The target is vitellogenin-1 (vit-1) of Caenorhabditis elegans: SVCKVQKNQIRTFDDVLYNTPLTTCYSLIAKDCSEEPTFAVLSKKTEKNSEEMIIKVIRGEQEIVAQLQNEEIRVKVDGKKILSEDYSAHQIERLGESDIVIELPEGEVRFDGYTIKTQLPSYSRKNQLCGLCGNNDDESTNEFYTSDNTETKDIEEFHRSYLLKNEECE

The starting antibody Fv, with heavy (HC) and light (LC) chains each numbered sequentially, is: VH: EVQLVQSGAEVKKPGSSVKVSCKASGGTFSSYAISWVRQAPGQGLEWMGVIIPIFGKANYAQKFQGRVTITADESTSTAYMELSSLRSEDTAVYYCARGRSYRSTFDYWGQGTLVTVSS VL: NFMLTQPHSVSESPGKTVTISCTRSSGSIASNFVQWYQQRPGSAPTTVIYEDYQRPSGVPDRFSGSIDSSSNSASLTISGLKTEDEADYYCQSYDSSNHYWVFGGGTKLTVL

Co-folded model of the target and the binder:
């Protein structure tokens, strides 16, 4: 299953397409919502009117943040910049000058500054995923559960429930 | 700027529980780790446990396993530490501290909360 | 499990240099980064060294950290000692095997 985020649209793990303009606040894209969480994927816009994003991946005990800087992907692990020759030590693969893959325990995240592709095995974590990418339950009709696990048909309510607002973003 | 503001001092009887709060402001809350560290009078620093709020699962030092519960409320940007079955040796200043991940260095500390356990 | 052992106290005169050691009991000191915290009486700790050698913004360059693999220890060195440096100092490192933070016992620095 693949969830794709680009151009203010999300195509969920269950192949549901909807518009969701990300903001300069982080939003929860996909998370392991089981009793033993293993990863979370978050993203925000670099600027209010930009299609360029910053991705944050929490993977086990580590924080990985990636963004374009001067047309090259810059990666930080736990706040420390990692050079491309060190990516493999952190289970990160460089596919091109601005294109990386970050390994997850049972999948991967591909990111190029403008597109986020989260790929998970179709057999894993059914109904134990949450976020803007949905719950990966093979049903498109129950995709919109808010962060408090309430079903909604209101996409704006769904989106707002995964937005991590604070005083310094909008 | 990030600030961590803790709840006020408390006086408790042995056998009771205490819940200390740590409210974060000035940055993203849910994706950062909040650790709890205590310091008994005249003693050193002792790490108690940690939570990353968006995961919702805490890790605890073995010494405190079973007596401490660390939680977070993302809607109020507040982490909590609850210590049960209090004893006189639990009298300490309790600090919260923030890091980027479970194993990152602490970049900000709360002001501390004095908990006194006396009969 | 490992412990970090520090001297209980050290003292030195203003203008001189002091070194506070932090010895790891098992496993390599180089396995995980070492941090150093300063704590003045009645105050919360503040970071003076992180990731073995790095100074946060605002910390004077007379504070430095080092790692000695042969003695399995980390050290905090304060040169040009000032009376305001009188404080308790703690080292810290992560225990990757058991997934928790270990603090040293603390060192009281007296500036005479």
């Amino acid at each position: 299953s693949v969830c794709k985020v680009q151009k203010n649209q999300i195509r969920t793990f269950d192949d549901v397409l909807y518009n969701t303009p990300l903001t300069t606040c982080y939003s929860l894209i996909a998370k392991d919502c089981s009793e033993e969480p293993t990863f979370a994927v978050l993203s925000k816009k670099t600027e209010k009117n930009s299609e360029e994003m910053i991705i944050k991946v929490i993977r086990g005990e580590q924080e990985i943040v990636a963004q374009l800087q001067n047309e090259e992907i810059r990666v930080k692990v736990d706040g420390k910049k990692i050079l491309s020759e060190d990516y493999s030590a952190h289970q990160i693969e460089r596919l091109g000058e601005s294109d990386i893959v970050i390994e997850l325990p049972e999948g991967e995240v591909r990111f190029d500054g403008y597109t986020i592709k989260t790929q998970l095995p179709s057999y894993s974590r059914k109904n134990q995923l949450c976020g803007l990418c949905g719950n990966n339950d093979d049903e498109s009709t129950n995709e919109f559960y808010t962060s408090d696990n309430t079903e909604t048909k209101d996409i704006e309510e769904f989106h707002r429930s995964y937005l991590l607002k604070n005083e310094e973003c909008e | 700027e990030v600030q961590l503001v803790q709840s006020g001092a408390e006086v408790k009887k042995p056998g009771s529980s205490v819940k200390v709060s740590c409210k974060a402001s000035g940055g993203t809350f849910s994706s950062y780790a909040i650790s709890w560290v205590r310091q008994a009078p005249g003693q050193g620093l002792e790490w108690m446990g940690v939570i990353i709020p968006i995961f919702g699962k805490a890790n605890y030092a073995q010494k405190f396993q079973g007596r401490v519960t660390i939680t977070a409320d993302e809607s109020t940007s507040t982490a909590y530490m609850e210590l049960s079955s209090l004893r006189s040796e639990d009298t300490a200043v309790y600090y919260c501290a923030r890091g980027r991940s479970y194993r990152s260095t602490f970049d900000y500390w709360g002001q501390g909360t004095l908990v006194t356990v006396s009969s | 499990n490992f412990m970090l052992t520090q001297p209980h106290s050290v003292s030195e005169s203003p203008g001189k240099t002091v070194t506070i050691s932090c010895t790891r009991s098992s496993g390599s000191i180089a396995s995980n980064f070492v941090q150093w915290y300063q704590q003045r009486p009645g105050s919360a700790p503040t970071t003076v060294i992180y990731e073995d050698y790095q100074r946060p913004s605002g910390v004077p360059d007379r504070f430095s950290g080092s790692i000695d693999s042969s003695s399995n220890s980390a050290s905090l060195t304060i040169s040009g000692l000032k009376t305001e440096d009188e404080a308790d100092y703690y080292c810290q490192s992560y225990d990757s095997s058991n997934h928790y933070w270990v603090f040293g016992g603390g060192t009281k620095l007296t500036v005479l």

All structures and outcomes here are computed predictions, with nothing measured in a laboratory.

## Variant 1: HC S31I / LC F33Y

HC S31, in CDR-H1, hydrogen-bonds to target K56, while LC F33, in CDR-L1, grazes target K80. Against the starting design, predicted binding favors the variant, which becomes the running best. The isoleucine trades the K56 bond for packing against target Y26, and the new tyrosine lies against K80 and hydrogen-bonds to it. Either the nonpolar contact or the added hydroxyl could explain the gain.

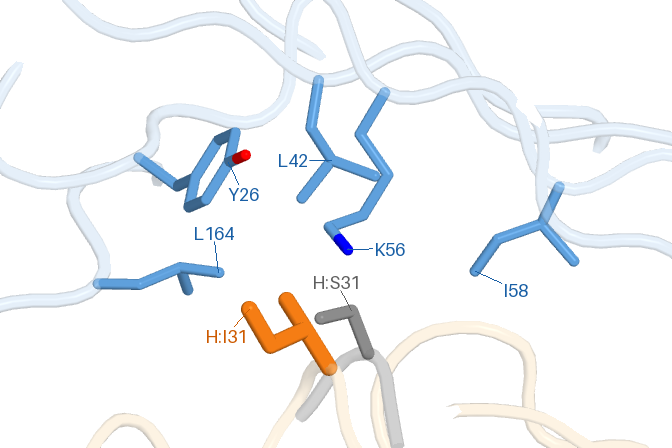
HC S31I, with the old side chain gray, the new one orange, and target Y26, L42, K56, I58 and L164 blue. In every panel, a dashed line is a polar contact in that particular model; the text goes by what most predictions agree on, which may be fewer bonds.

## Variant 2: HC G99S/R100E

In CDR-H3, HC G99 has no steady contact, while HC R100 rests against target E63, near the like charge of target K56. After these mutations, the predicted affinity is slightly lower, and both are dropped. The glutamate only brushes E63, and HC S101 loses its bond to target D78. These losses may outweigh the relief of repulsion.

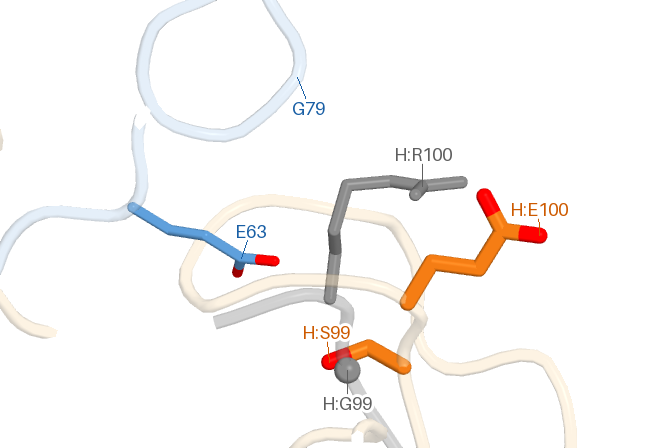
HC G99S/R100E with target E63 and G79.

## Variant 3: HC S30V

HC S30, in CDR-H1, just reaches target L164. With valine here, the binder is expected to bind less avidly, so serine stays. Valine does pack against L164, but HC I31 and I54 lose contact with target Y26 and L28, respectively, and HC F55 loses a backbone hydrogen bond. The branched side chain may displace its neighbors.

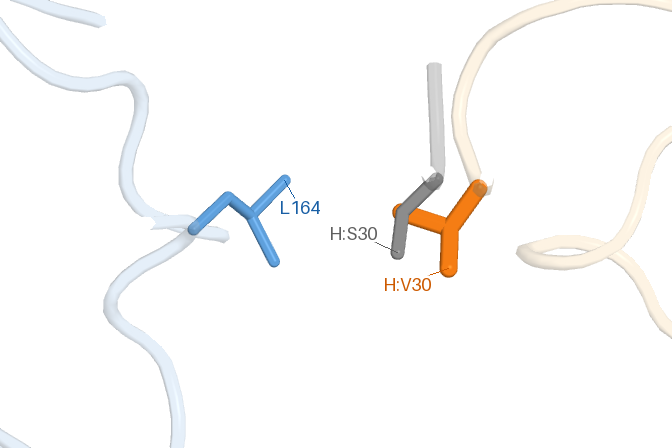
HC S30V beside target L164.

## Variant 4: HC S101N / LC N32D

HC S101, in CDR-H3, hydrogen-bonds to target D78; LC N32, in CDR-L1, has no steady partner. Modelled binding gives the variant a slight advantage over the running best, and both mutations are kept. HC N101 packs against target E63 and D78, while LC D32 stays unengaged. The longer amide may fit this acidic patch better, though its effect is not isolated.

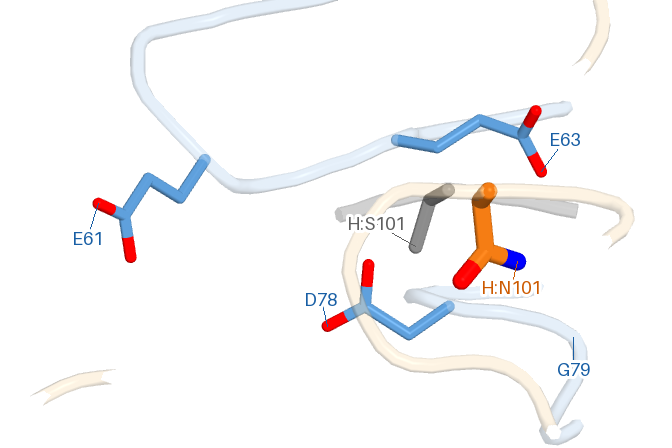
HC S101N with target E61, E63, D78 and G79.

## Variant 5: HC T28Y/I52R / LC H99R

HC T28 (CDR-H1) hydrogen-bonds to target N166, HC I52 (CDR-H2) grazes target I58, and LC H99 (CDR-L3) hydrogen-bonds to target E61. After all three mutations, the computed affinity is about the same, and the running best stands. The tyrosine bonds to the backbone of target Y26, HC R52 meets I58, and LC R99 forms a salt bridge with E61. The pose shifts, however, and lost nonpolar contacts may offset these gains.

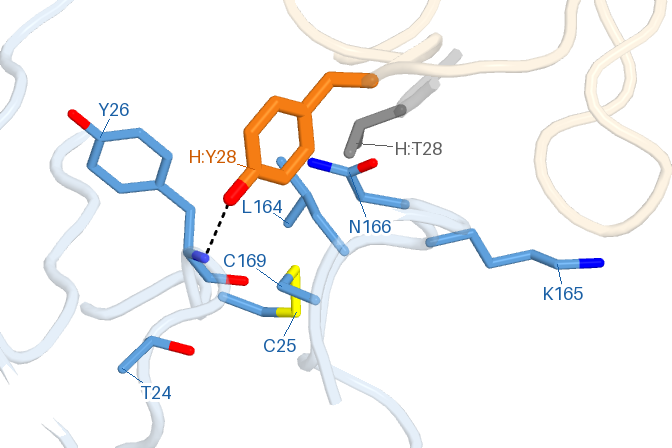
HC T28Y with target residues including Y26, L164 and N166.

## Variant 6: LC S96R

LC S96, in CDR-L3, makes no lasting target contact. With arginine, the binder is predicted to bind much as before, and serine stays. The arginine also finds no partner, which probably explains the tie.

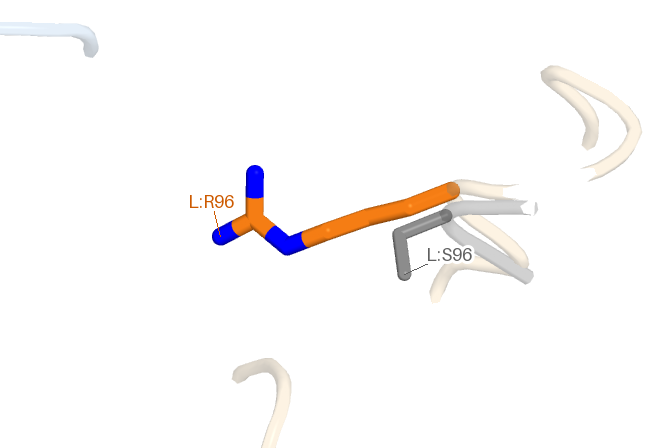
LC S96R, with no target residue near enough to draw.

## Variant 7: HC T28F

Phenylalanine replaces the threonine that hydrogen-bonds to target N166. In predicted binding, the advantage goes to the running best. The ring packs against target N166 and C169 but cannot replace the hydrogen bond, suggesting that bulk alone is a poor exchange here.

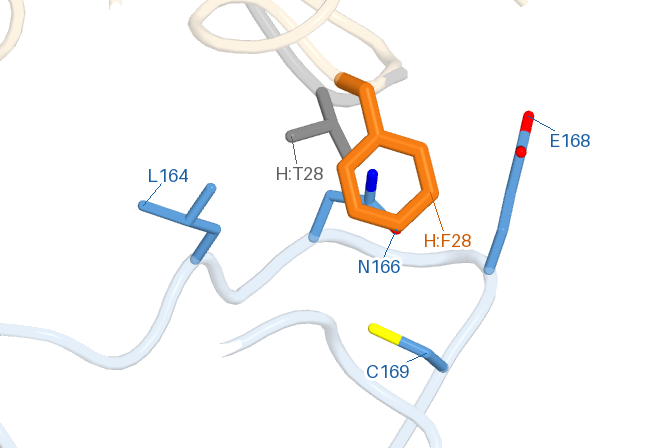
HC T28F with target L164, N166, E168 and C169.

## Variant 8: HC T28Y

The same threonine, bonded to target N166, now becomes tyrosine alone. After this mutation, the modelled affinity is slightly higher, making this the running best. The tyrosine packs against target Y26, L164 and N166 and hydrogen-bonds to the Y26 backbone. Comparison with phenylalanine suggests that the hydroxyl makes the difference by anchoring the ring.

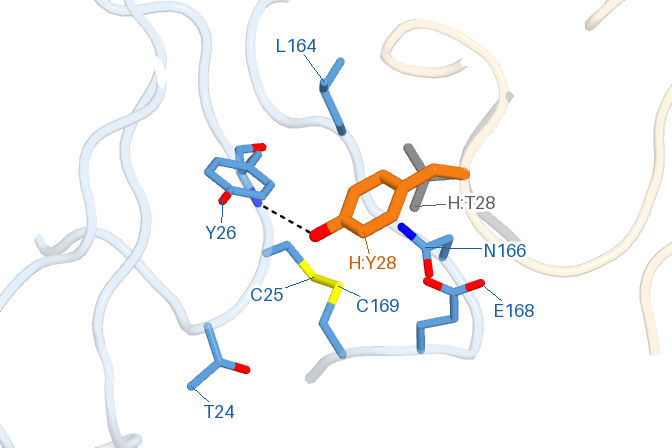
HC T28Y with target residues including C25, Y26, L164 and N166.

## Variant 9: LC S96R

LC S96 still lacks a target partner in the new running best. With arginine, the binder is expected to bind about as avidly, and the mutation is left out. Its charge now lies near target K80, while LC Y33 regains a hydrogen bond to that lysine. Any repulsion appears small or compensated.

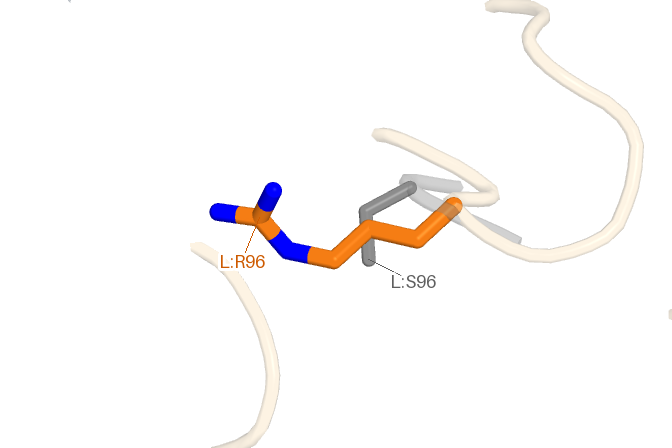
LC S96R, shown without target residues because none is close enough.

## Variant 10: HC Y28I/A33V

In CDR-H1, HC Y28 engages target Y26, L164 and N166, whereas HC A33 has no steady contact. Predicted binding favors the running best over this pair. Isoleucine retains only the N166 packing, and valine finds no partner. Losing the anchored ring is the likely cost, although valine may contribute.

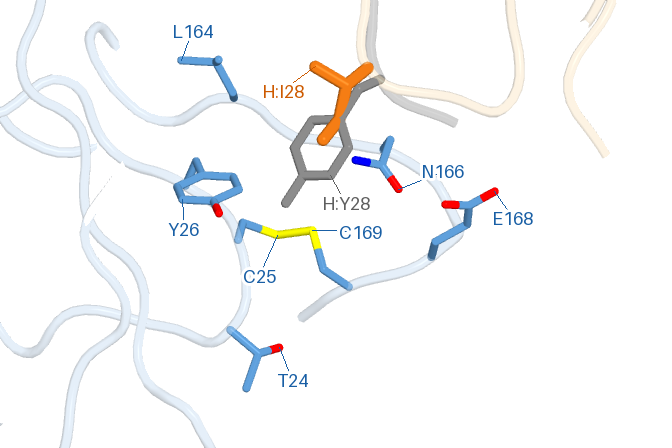
HC Y28I with target residues including Y26, L164 and N166.

## Variant 11: HC F55S

HC F55, in CDR-H2, lies against target P37, T38, F39, I58 and G60. After the change to serine, the predicted affinity is far lower, and phenylalanine stays. The binder can no longer be placed reliably on the target. A small polar side chain presumably cannot cover this largely hydrophobic patch.

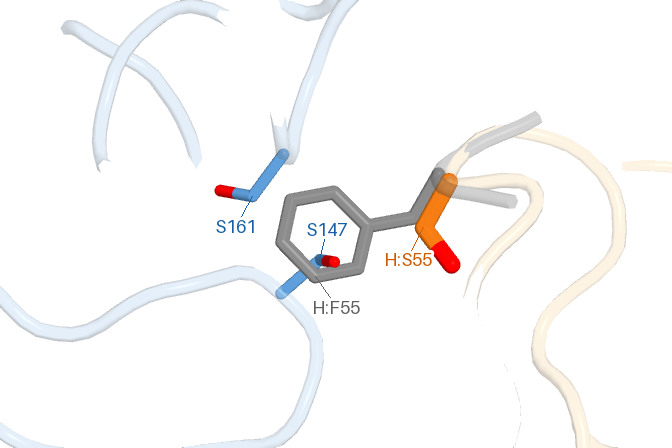
HC F55S, with the old binder laid onto the new pose and target S147 and S161 drawn.

## Variant 12: HC G99S/R100E

HC G99 remains unengaged, and HC R100 now only skims target E63. With both mutations, the binder is predicted to bind more avidly and becomes the running best. Neither new residue makes a firm contact, but HC I31, I52 and I54 gain packing against target K56, I58 and L42, respectively. The benefit may therefore be indirect. Unlike in variant 2, the arginine has little contact left to lose, which could help explain the reversal.

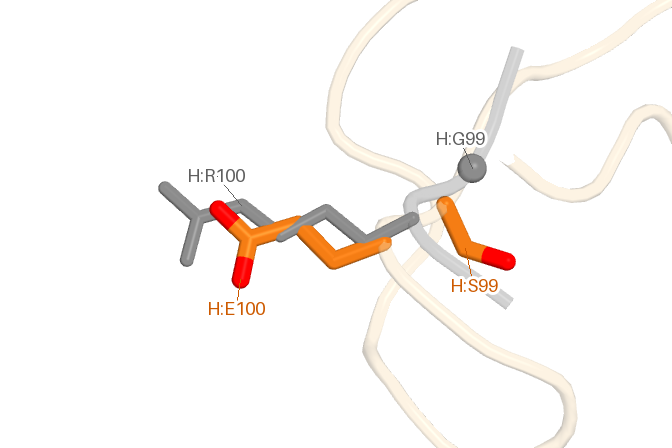
HC G99S/R100E, with no target residue within drawing range.

## Variant 13: LC Y53N/H99R

LC Y53, in CDR-L2, has no stable contact; LC H99 rests against target E61. Against the running best, computed binding is a tie, and neither mutation is kept. The asparagine stays unengaged, while the arginine forms a salt bridge with E61 and bonds to the backbone of target G60. These polar links may only repay the cost of shedding water.

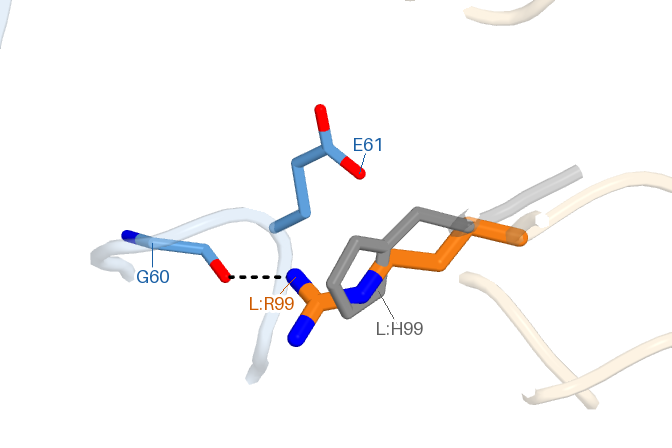
LC H99R with target G60 and E61.

## Variant 14: HC F55Q/E100N/R103K

HC F55 covers target P37, T38, F39 and I58; in CDR-H3, HC E100 grazes target E63 and HC R103 lies against target D78. After these mutations, the modelled affinity is much lower, and all are discarded. No dependable pose emerges. The parallel with HC F55S points to the missing ring, though the other mutations may share responsibility.

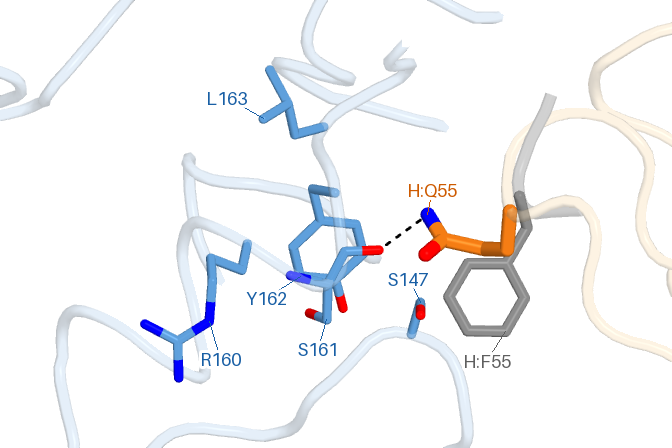
HC F55Q, with the old binder laid onto the new pose and target S147, R160, S161, Y162 and L163 drawn.

## Variant 15: HC I52R/T105P / LC Y100G

HC I52 packs against target I58; HC T105 (CDR-H3) and LC Y100 (CDR-L3) lack steady contacts. With these mutations, the binder is expected to bind slightly more avidly, and all three enter the running best. The arginine keeps the I58 contact and adds a salt bridge to target E63, a plausible match for its nonpolar stem and charged tip. Proline and glycine remain unengaged but could reshape their loops, so credit cannot be assigned.

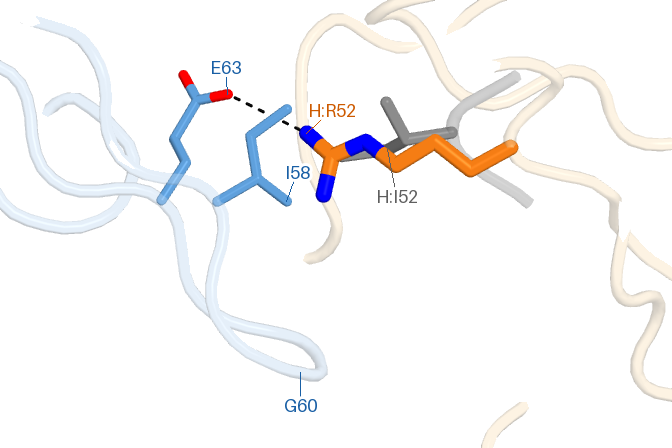
HC I52R with target I58, G60 and E63.

## Variant 16: LC S96R/N98L

Neither CDR-L3 residue holds a steady contact with the target. Predicted binding ties with the running best, which is retained. Both replacements stay unengaged. Elsewhere, a new hydrogen bond from LC Y33 to target K80 may balance the lost salt bridge from HC K57 to target E36.

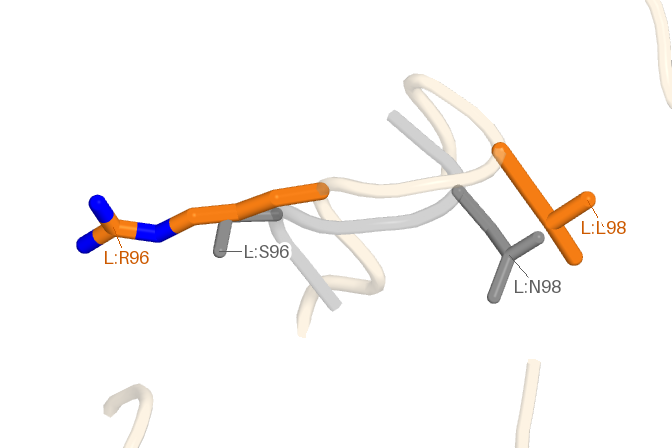
LC S96R/N98L, with no target residue close enough to show.

## Variant 17: HC S104T / LC Y53N

HC S104 (CDR-H3) and LC Y53 (CDR-L2) both lack lasting target contacts. After these mutations, the computed affinity is essentially unchanged, and neither is adopted. The new side chains also find no partner, the probable reason for the tie, although LC Y33 picks up contact with target K80.

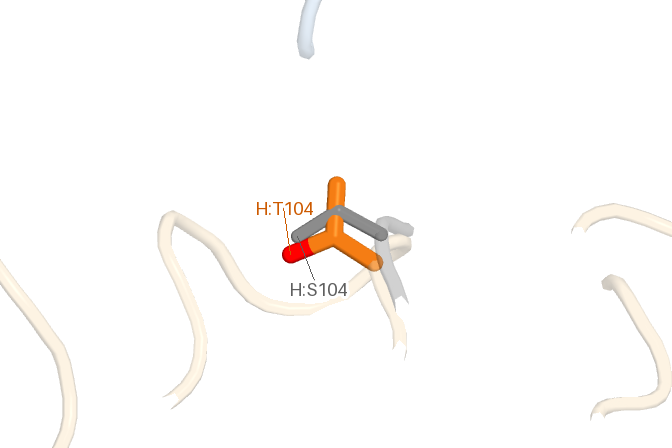
HC S104T, with no target residue near enough to appear.

## Variant 18: HC Y28N

HC Y28 packs against target Y26, L164 and N166 and bonds to the Y26 backbone. With asparagine, the binder is predicted to bind less avidly, so tyrosine stays. The amide hydrogen-bonds to N166, as the original threonine does, but apparently cannot make up for the ring's broad contact.

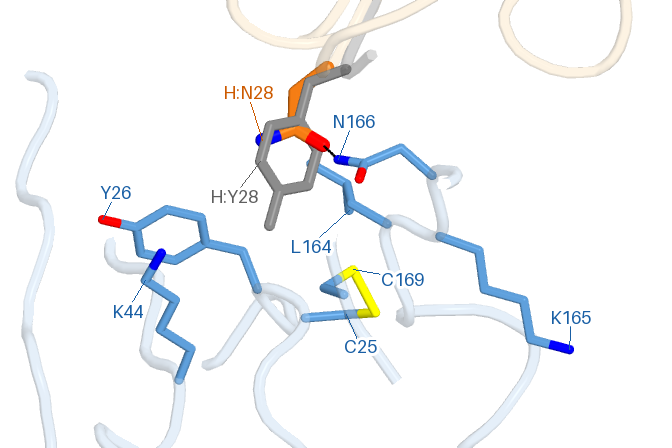
HC Y28N with target residues including Y26, L164 and N166.

## What the target asks of a binder

The overall best is variant 15, predicted to bind far better than the starting design, with a confidently modelled interface. It carries HC T28Y/S31I/I52R/G99S/R100E/S101N/T105P and LC N32D/F33Y/Y100G.

Its sequence is: VH: EVQLVQSGAEVKKPGSSVKVSCKASGGYFSIYAISWVRQAPGQGLEWMGVIRPIFGKANYAQKFQGRVTITADESTSTAYMELSSLRSEDTAVYYCARSENYRSPFDYWGQGTLVTVSS VL: NFMLTQPHSVSESPGKTVTISCTRSSGSIASDYVQWYQQRPGSAPTTVIYEDYQRPSGVPDRFSGSIDSSSNSASLTISGLKTEDEADYYCQSYDSSNHGWVFGGGTKLTVL

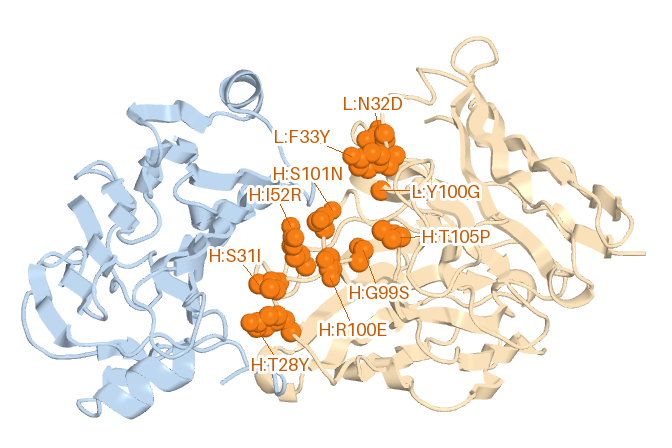
The final complex, with the target pale blue, the binder pale orange and side chains that differ from the start as orange spheres.

Above all, the predictions favor two aromatic anchors: phenylalanine at HC 55, against target P37, F39, A40 and I58, and tyrosine at HC 28, combining broad packing with a hydrogen bond to the target Y26 backbone. Isoleucines at HC 31 and 54 add nonpolar contact around target L42.

The favored design meets the target's acidic residues with basic or polar side chains. HC R52 pairs with target E63 and HC K57 with target E36, HC N101 and R103 lie against target D78, and LC Y94 and H99 hydrogen-bond to target E61. Their individual contributions are not isolated.

The predictions disfavor polar replacements at HC 55, valine at HC 30, and side chains at HC 28 that offer only packing or only a hydrogen bond. Extra positive charge in CDR-L3 brings no evident gain. Context also matters, since HC G99S/R100E is slightly disfavored in one background and favored in another.